Client: Which surface of the target does the nanobody cover? The target is a HicA family toxin of a type II toxin-antitoxin system, from Candidatus Magasanikbacteria.

Target sequence: MGEFTDVKRRKLLKLLNWLSQKPHMTIKAGGKHQIIVKYNFWDRPFPIPFKHNTVNKYIVKAFMDKLVVSNICTEEEFRDHVG

Starting nanobody: QVQLVETGGGLVQTGGSLRLSCKASGRFTSNYIVGWFRQAPGKERDFVAKIKGSDGSTTYADSVKGRFTISRDNASNMVYLLMNNLKPEDTAVYYCAARATKLRLSDGDDGYVYWGQGTQVTVSS

Computed backbone of the complex, before any changes:
Amino acid sequence: MGEFTDVKRRKLLKLLNWLSQKPHMTIKAGGKHQIIVKYNFWDRPFPIPFKHNTVNKYIVKAFMDKLVVSNICTEEEFRDHVG
Amino acid sequence: QVQLVETGGGLVQTGGSLRLSCKASGRFTSNYIVGWFRQAPGKERDFVAKIKGSDGSTTYADSVKGRFTISRDNASNMVYLLMNNLKPEDTAVYYCAARATKLRLSDGDDGYVYWGQGTQVTVSS
């Protein structure tokens, strides 16, 4: 389960496509350079900067950790769908 | 994962017709929107048409309305683009692409994450 690297925008979009189909998930544009990930049971949405061709590895890790802690997916499922 | 393969491209005279096919495989479901895009040499990739799997609703670019028809067979996971009254400006590589219906991003090719390799359509005068 090693260290994250920066993730290509299109690979993260594959994960977001999958997550958007889960119950209680809403994923939408949050302005011209952000994606907003909302889960009904979170206090606030998770913003992902989406300006560049890659997304910073620390943001990707923080996003995965929040999903896992929330029981939305496992780390294995996350990595499988980032493909 | 979803895999998409386009077929049906070729050379056709102005005024002619072609039907493109897009075969979807893997974890493809009715929760996906399938779109057709095209890219002419030296130009950006343009939206052509899309169809929702869930309700069959369709959307077309203005430049193809009345000439092109997108349709979908959920049982076979096939999406078709029937192109009538073709013009030289329709010459391009045509791509089918898929995105989740509930992913609410901007129009255009944003959010489409599964892409075929493309099929060439050439319309001669």
């Amino acid at each position: 389960m090693g260290e994250f690297t920066d993730v290509k925008r299109r690979k993260l979009l594959k994960l977001l496509n999958w997550l958007s189909q889960k119950p209680h998930m809403t994923i939408k544009a949050g302005g011209k350079h952000q994606i907003i990930v909302k889960y009904n049971f979170w206090d606030r949405p998770f913003p992902i900067p989406f300006k560049h061709n890659t997304v910073n590895k620390y943001i990707v890790k923080a996003f995965m950790d929040k999903l896992v802690v929330s029981n939305i997916c496992t780390e294995e499922e996350f990595r499988d769908h980032v493909g | 994962q979803v895999q998409l393969v386009e077929t049906g491209g070729g050379l056709v005279q102005t005024g002619g017709s072609l039907r493109l096919s897009c075969k979807a495989s893997g974890r493809f479901t009715s929760n996906y929107i399938v779109g057709w895009f095209r890219q002419a040499p030296g130009k950006e990739r343009d939206f052509v048409a899309k169809i929702k799997g869930s309700d069959g609703s369709t959307t077309y670019a203005d430049s193809v309305k009345g000439r092109f028809t997108i349709s979908r067979d959920n049982a076979s996971n096939m999406v078709y683009l029937l192109m009538n009254n073709l013009k030289p400006e329709d010459t391009a590589v045509y791509y089918c692409a898929a995105r989740a219906t509930k992913l609410r991003l901007s129009d255009g090719d944003d959010g489409y994450v599964y892409w075929g390799q493309g099929t060439q359509v050439t319309v001669s005068s």

Consultant: The site spans a helical face, from Arg9 to Gln21, and neighbouring strands bearing Ile27, Lys28, Ala29 and Ile35. Both chains are numbered sequentially, without an antibody scheme. Every structure and binding outcome here is computed, and none is measured. The starting nanobody, our first baseline, has no reliable pose.

Client: What do Asp110Ser and Val113Asp do in the binder's CDR3 loop?

Consultant: Computed binding goes down. The pair moves a negative charge and removes a hydrophobic side chain, but neither design docks convincingly, so contacts cannot say why.

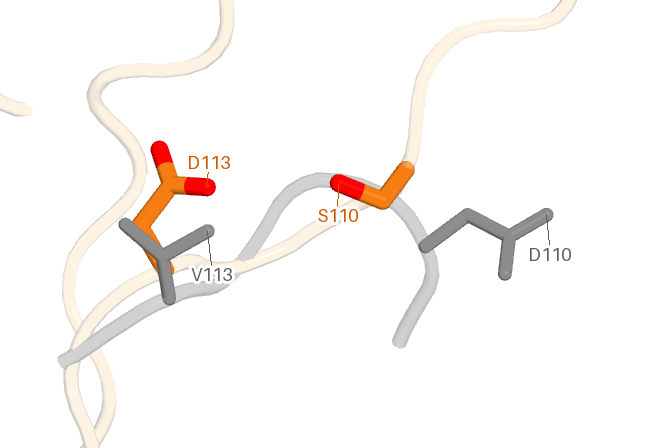
Asp110Ser and Val113Asp, with the old binder overlaid on the new pose and no target residue near enough to draw; close-ups show old side chains gray, new ones orange and target residues blue. Throughout, dashed lines are the polar contacts of just the one model drawn; the description keeps to bonds found in a majority of the models.

Client: And Tyr114Gln, in the same loop?

Consultant: It is predicted to be harmful. An aromatic ring gives way to an amide, and with the pose still uncertain, the cause is unclear.

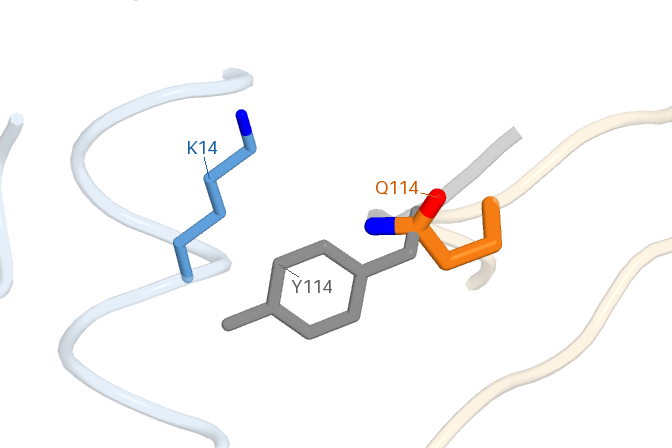
Tyr114Gln with target Lys14.

Client: What about Gly111Thr?

Consultant: Computed binding goes up, and this becomes the baseline. The binder now settles into a pose, with Thr111 grazing target Leu13 and Asn17. So light a contact suggests that the gain may come from restraining a loop that glycine leaves flexible.

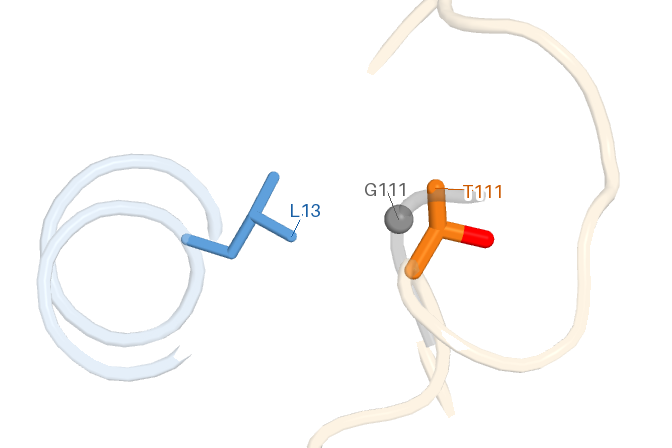
Gly111Thr with target Leu13.

Client: The next step pairs Lys102Arg with Arg104Leu, both in CDR3.

Consultant: The pair is predicted to be harmless, with no real gain, so the baseline stays. Arg102 rests against target Ser20 as lysine does, adding hydrogen bonds to the backbone of Ser20 and Met25. Leu104 keeps arginine's backbone bonds with target Ile27 and Ala29 and its packing against Lys28.

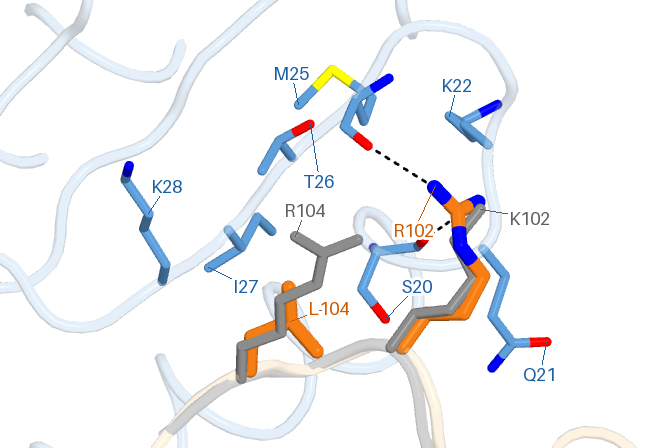
Lys102Arg and Arg104Leu with target Ser20, Met25, Ile27 and Lys28.

Client: How does Leu103Trp fare?

Consultant: Computed binding falls sharply. Leu103 nestles against target Leu16, Asn17 and Ile27, between helix and strand. With tryptophan the pose becomes unreliable, probably because the ring is too bulky for that space.

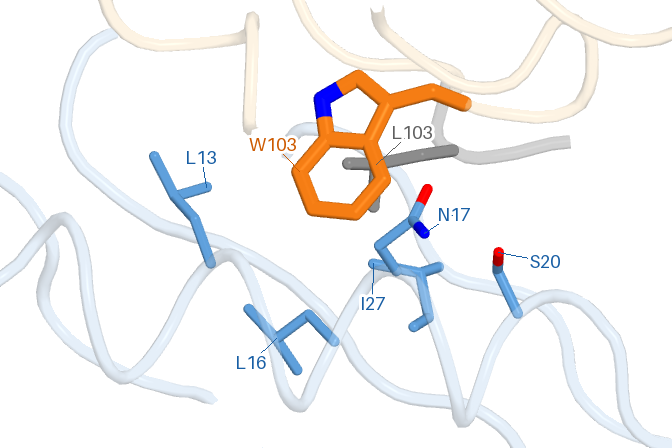
Leu103Trp with target Leu16, Asn17 and Ile27.

Client: And Arg104Leu alone?

Consultant: Predicted binding holds level, and arginine stays. Both residues lie against target Lys28 and bond to Ile27 and Ala29 backbone to backbone, which needs no charged side chain.

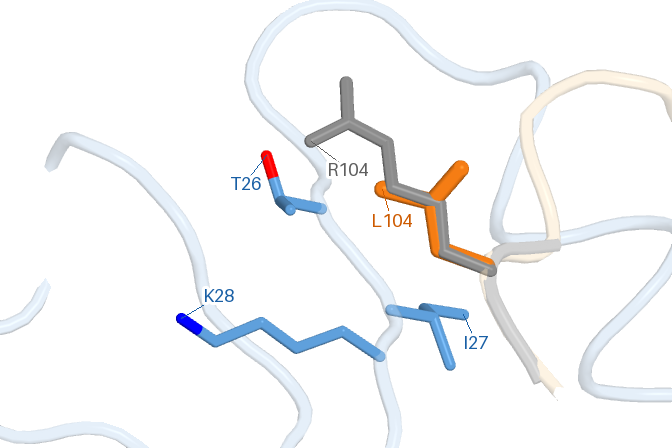
Arg104Leu with target Thr26, Ile27 and Lys28.

Client: What happens with Ala100Leu plus Leu103Arg?

Consultant: They are predicted to be very harmful, and no dependable pose remains. In the baseline, binder Ala100 sits against target Asn17 and bonds to it through its backbone. Leucine might crowd that spot, or arginine might bury a charge beside target Leu16 and Ile27. This step cannot separate the two.

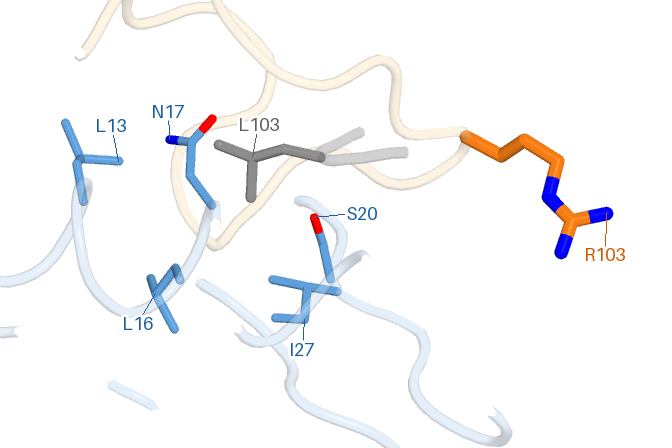
Leu103Arg, overlaid on the earlier design's pose, with target Leu16, Asn17 and Ile27.

Client: What about Leu105Gln?

Consultant: Computed binding drops steeply. Leu105 covers target Lys28, Ala29 and Ile35, whereas the glutamine variant has no settled pose. A polar amide is probably a poor partner for that largely nonpolar patch.

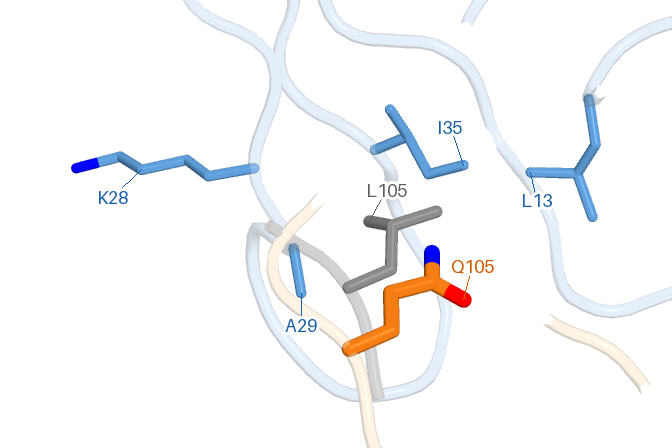
Leu105Gln with target Lys28, Ala29 and Ile35.

Client: And Thr111Asn?

Consultant: It is predicted to be very helpful and is carried forward. Where threonine only brushes the helix, asparagine hydrogen-bonds to target Arg9. Binder Asp110 adds a backbone bond to Arg9, and Leu103 reaches target Leu13. Binder Ala100 loses its packing on Asn17, and Arg104 its bond with Ala29, but anchoring at Arg9 seems to outweigh both.

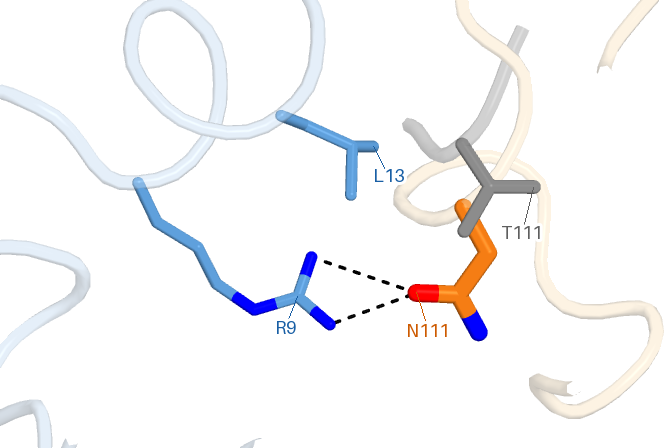
Thr111Asn with target Arg9 and Leu13.

Client: What does Arg99His do, near the start of CDR3?

Consultant: Computed binding goes down a long way. Either residue only skims target Asn17, but binder Asp110 and Asn111 lose their bonds to Arg9, and Arg104 its packing on Lys28. A new bond from binder Arg27 to target His81 does not compensate. Arg99 may support the loop's shape.

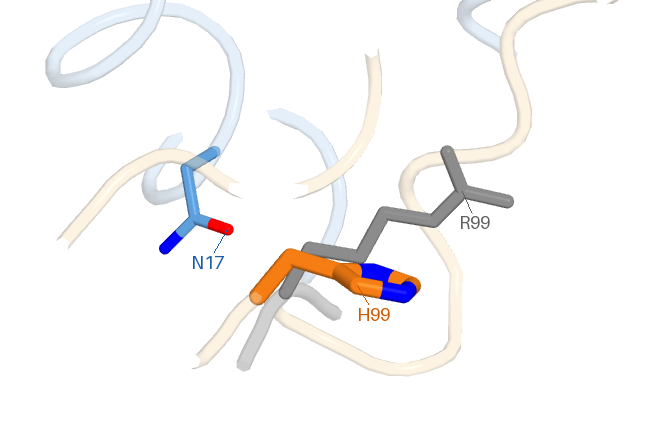
Arg99His with target Asn17.

Client: And Ala100Ser?

Consultant: This substitution is predicted to be harmful. Serine keeps the backbone bond to target Asn17 and trades alanine's packing on Gln21 for hydrogen bonds to Ser20 and Gln21. However, binder Tyr32 loses its bond to Gln21, and binder Arg45 comes near the like-charged target Arg10. The hydroxyl may be competing with an existing partner.

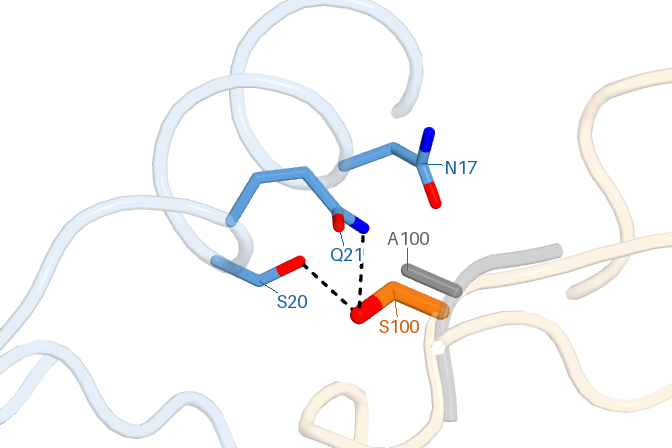
Ala100Ser with target Asn17, Ser20 and Gln21.

Client: What about Asn111Glu?

Consultant: Computed binding plunges. Asparagine's bond to target Arg9 goes, along with any trustworthy pose. An acid might seem suited to arginine, but glutamate may be too long, or unwelcome beside the binder's own Asp110.

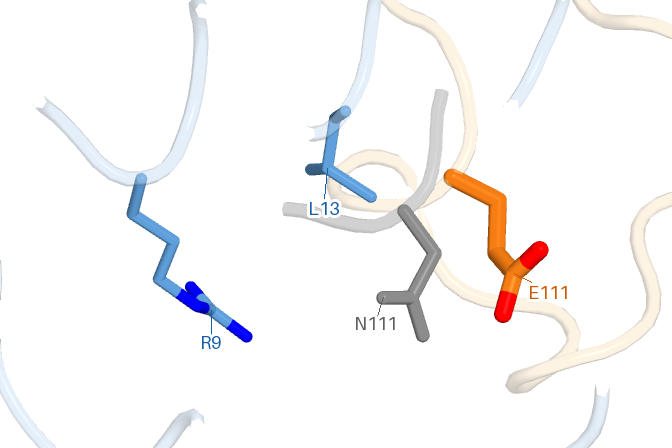
Asn111Glu with target Arg9 and Leu13.

Client: How do Lys102Met and Arg104Ser do together?

Consultant: The pair is predicted to be strongly harmful. Yet Met102 still leans on target Ser20, and Ser104 keeps the contacts with Ile27 and Lys28 while regaining the bond with Ala29. Binder Asp110 also gains packing on Arg9. These contacts do not explain the loss, and neither substitution can be singled out.

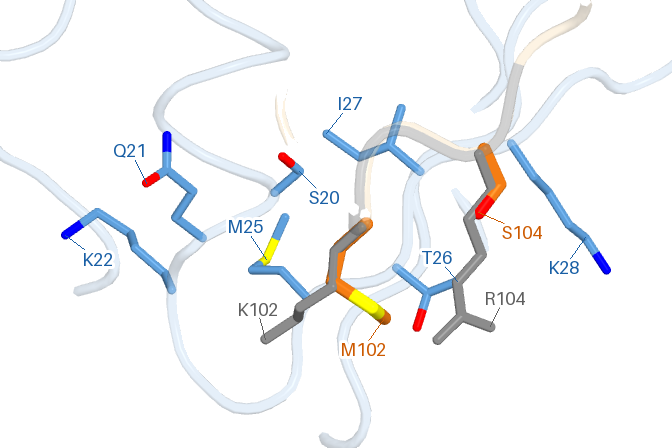
Lys102Met and Arg104Ser with target Ser20, Ile27 and Lys28.

Client: And Leu105Ile?

Consultant: Computed binding goes down markedly. Isoleucine meets the same target residues, Lys28, Ala29 and Ile35. Binder Ala100 regains packing on Asn17 and Arg104 its bond with Ala29, but Leu103 loses target Leu13. Branching nearer the backbone may shift the loop, so shape seems to matter as well as hydrophobicity.

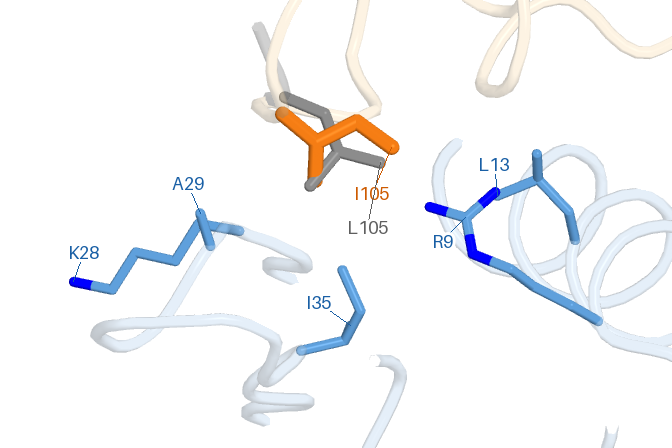
Leu105Ile with target Lys28, Ala29 and Ile35.

Client: What does Tyr112Leu do?

Consultant: It is predicted to be severely harmful, leaving the pose uncertain. Tyr112 has only a glancing contact with target Leu13, too little to explain this. Its ring may help hold CDR3 in shape.

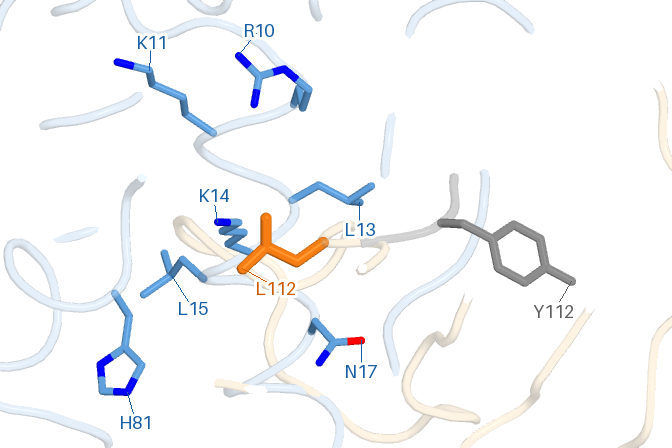
Tyr112Leu, overlaid on the earlier design's pose, with target Leu13, Lys14 and Asn17.

Client: What about Gly53Met in CDR2, with Ser106Pro in CDR3?

Consultant: Computed binding goes up, and both join the baseline. Position 53 makes no lasting target contact before or after, while Pro106, unlike serine, lightly touches target Ala29. Binder Arg104 recovers its backbone bond with Ala29, and Asp110 packs against Arg9. Proline may stiffen the loop, but the credit belongs to the pair.

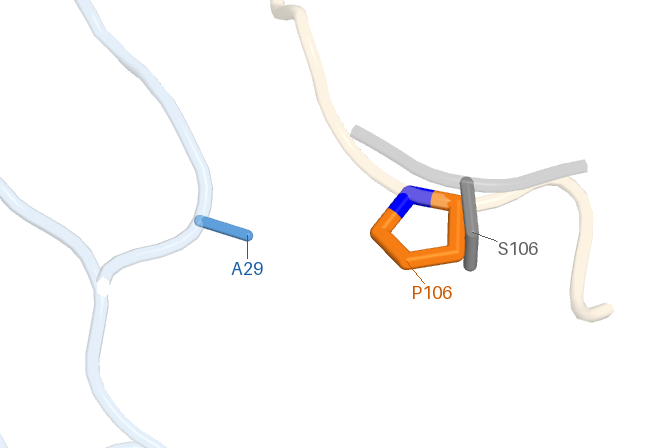
Ser106Pro with target Ala29.

Client: And Arg104Leu on this baseline?

Consultant: It is predicted to be neutral, so arginine remains. The backbone bonds with target Ile27 and Ala29 persist, as does the packing against Lys28.

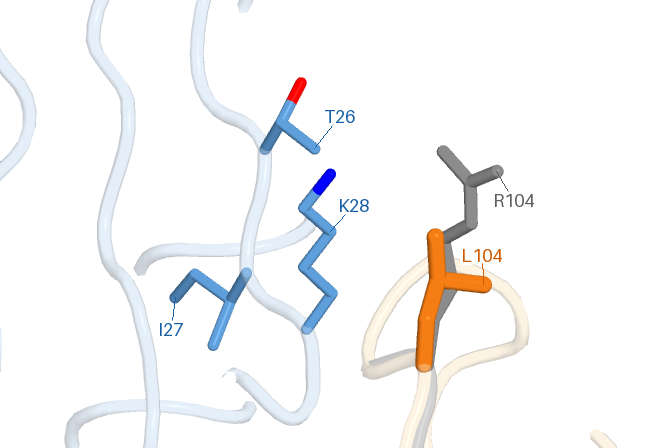
Arg104Leu with target Thr26, Ile27 and Lys28.

Client: Which design is best overall?

Consultant: The one carrying Gly53Met, Ser106Pro and Gly111Asn, reached by way of threonine. Its predicted binding is far better than the start's, and its interface is modelled with confidence.

Final sequence: QVQLVETGGGLVQTGGSLRLSCKASGRFTSNYIVGWFRQAPGKERDFVAKIKMSDGSTTYADSVKGRFTISRDNASNMVYLLMNNLKPEDTAVYYCAARATKLRLPDGDDNYVYWGQGTQVTVSS

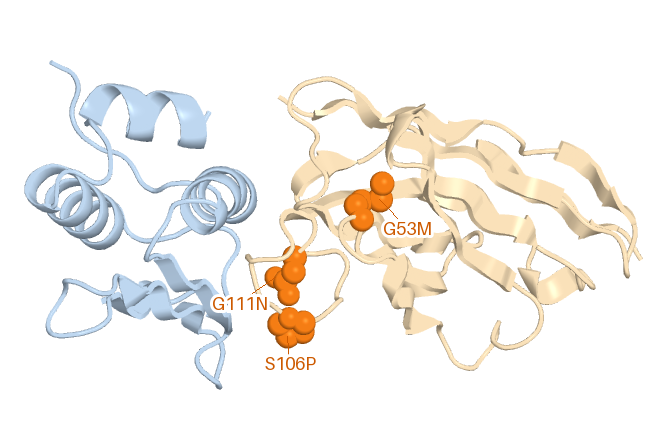
The final complex, target pale blue and binder pale orange, with side chains that differ from the start as orange spheres.

Client: So what does this target want from a binder?

Consultant: The predictions favor a CDR3 that bridges helix and strand. They favor leucine at binder 103, against target Leu13, Leu16, Asn17 and Ile27, and at 105, against Lys28, Ala29 and Ile35. Between them, position 104 bonds through its backbone and accepts arginine or leucine. Target Arg9 is best met by Asn111, alongside a salt bridge from Asp110.

Along the helix, they favor a small alanine at binder 100, with Tyr32 bonding to target Asn17 and Gln21. Binder Lys102 rests on Ser20, and Val113 and Tyr114 cover Lys14. Arg99 and Tyr112 are worth keeping despite their slight contacts, as is the Met53 and Pro106 pair.

The predictions argue against tryptophan at 103, glutamine or isoleucine at 105, glutamate at 111 and serine at 100, where new hydrogen bonds come with poorer computed binding.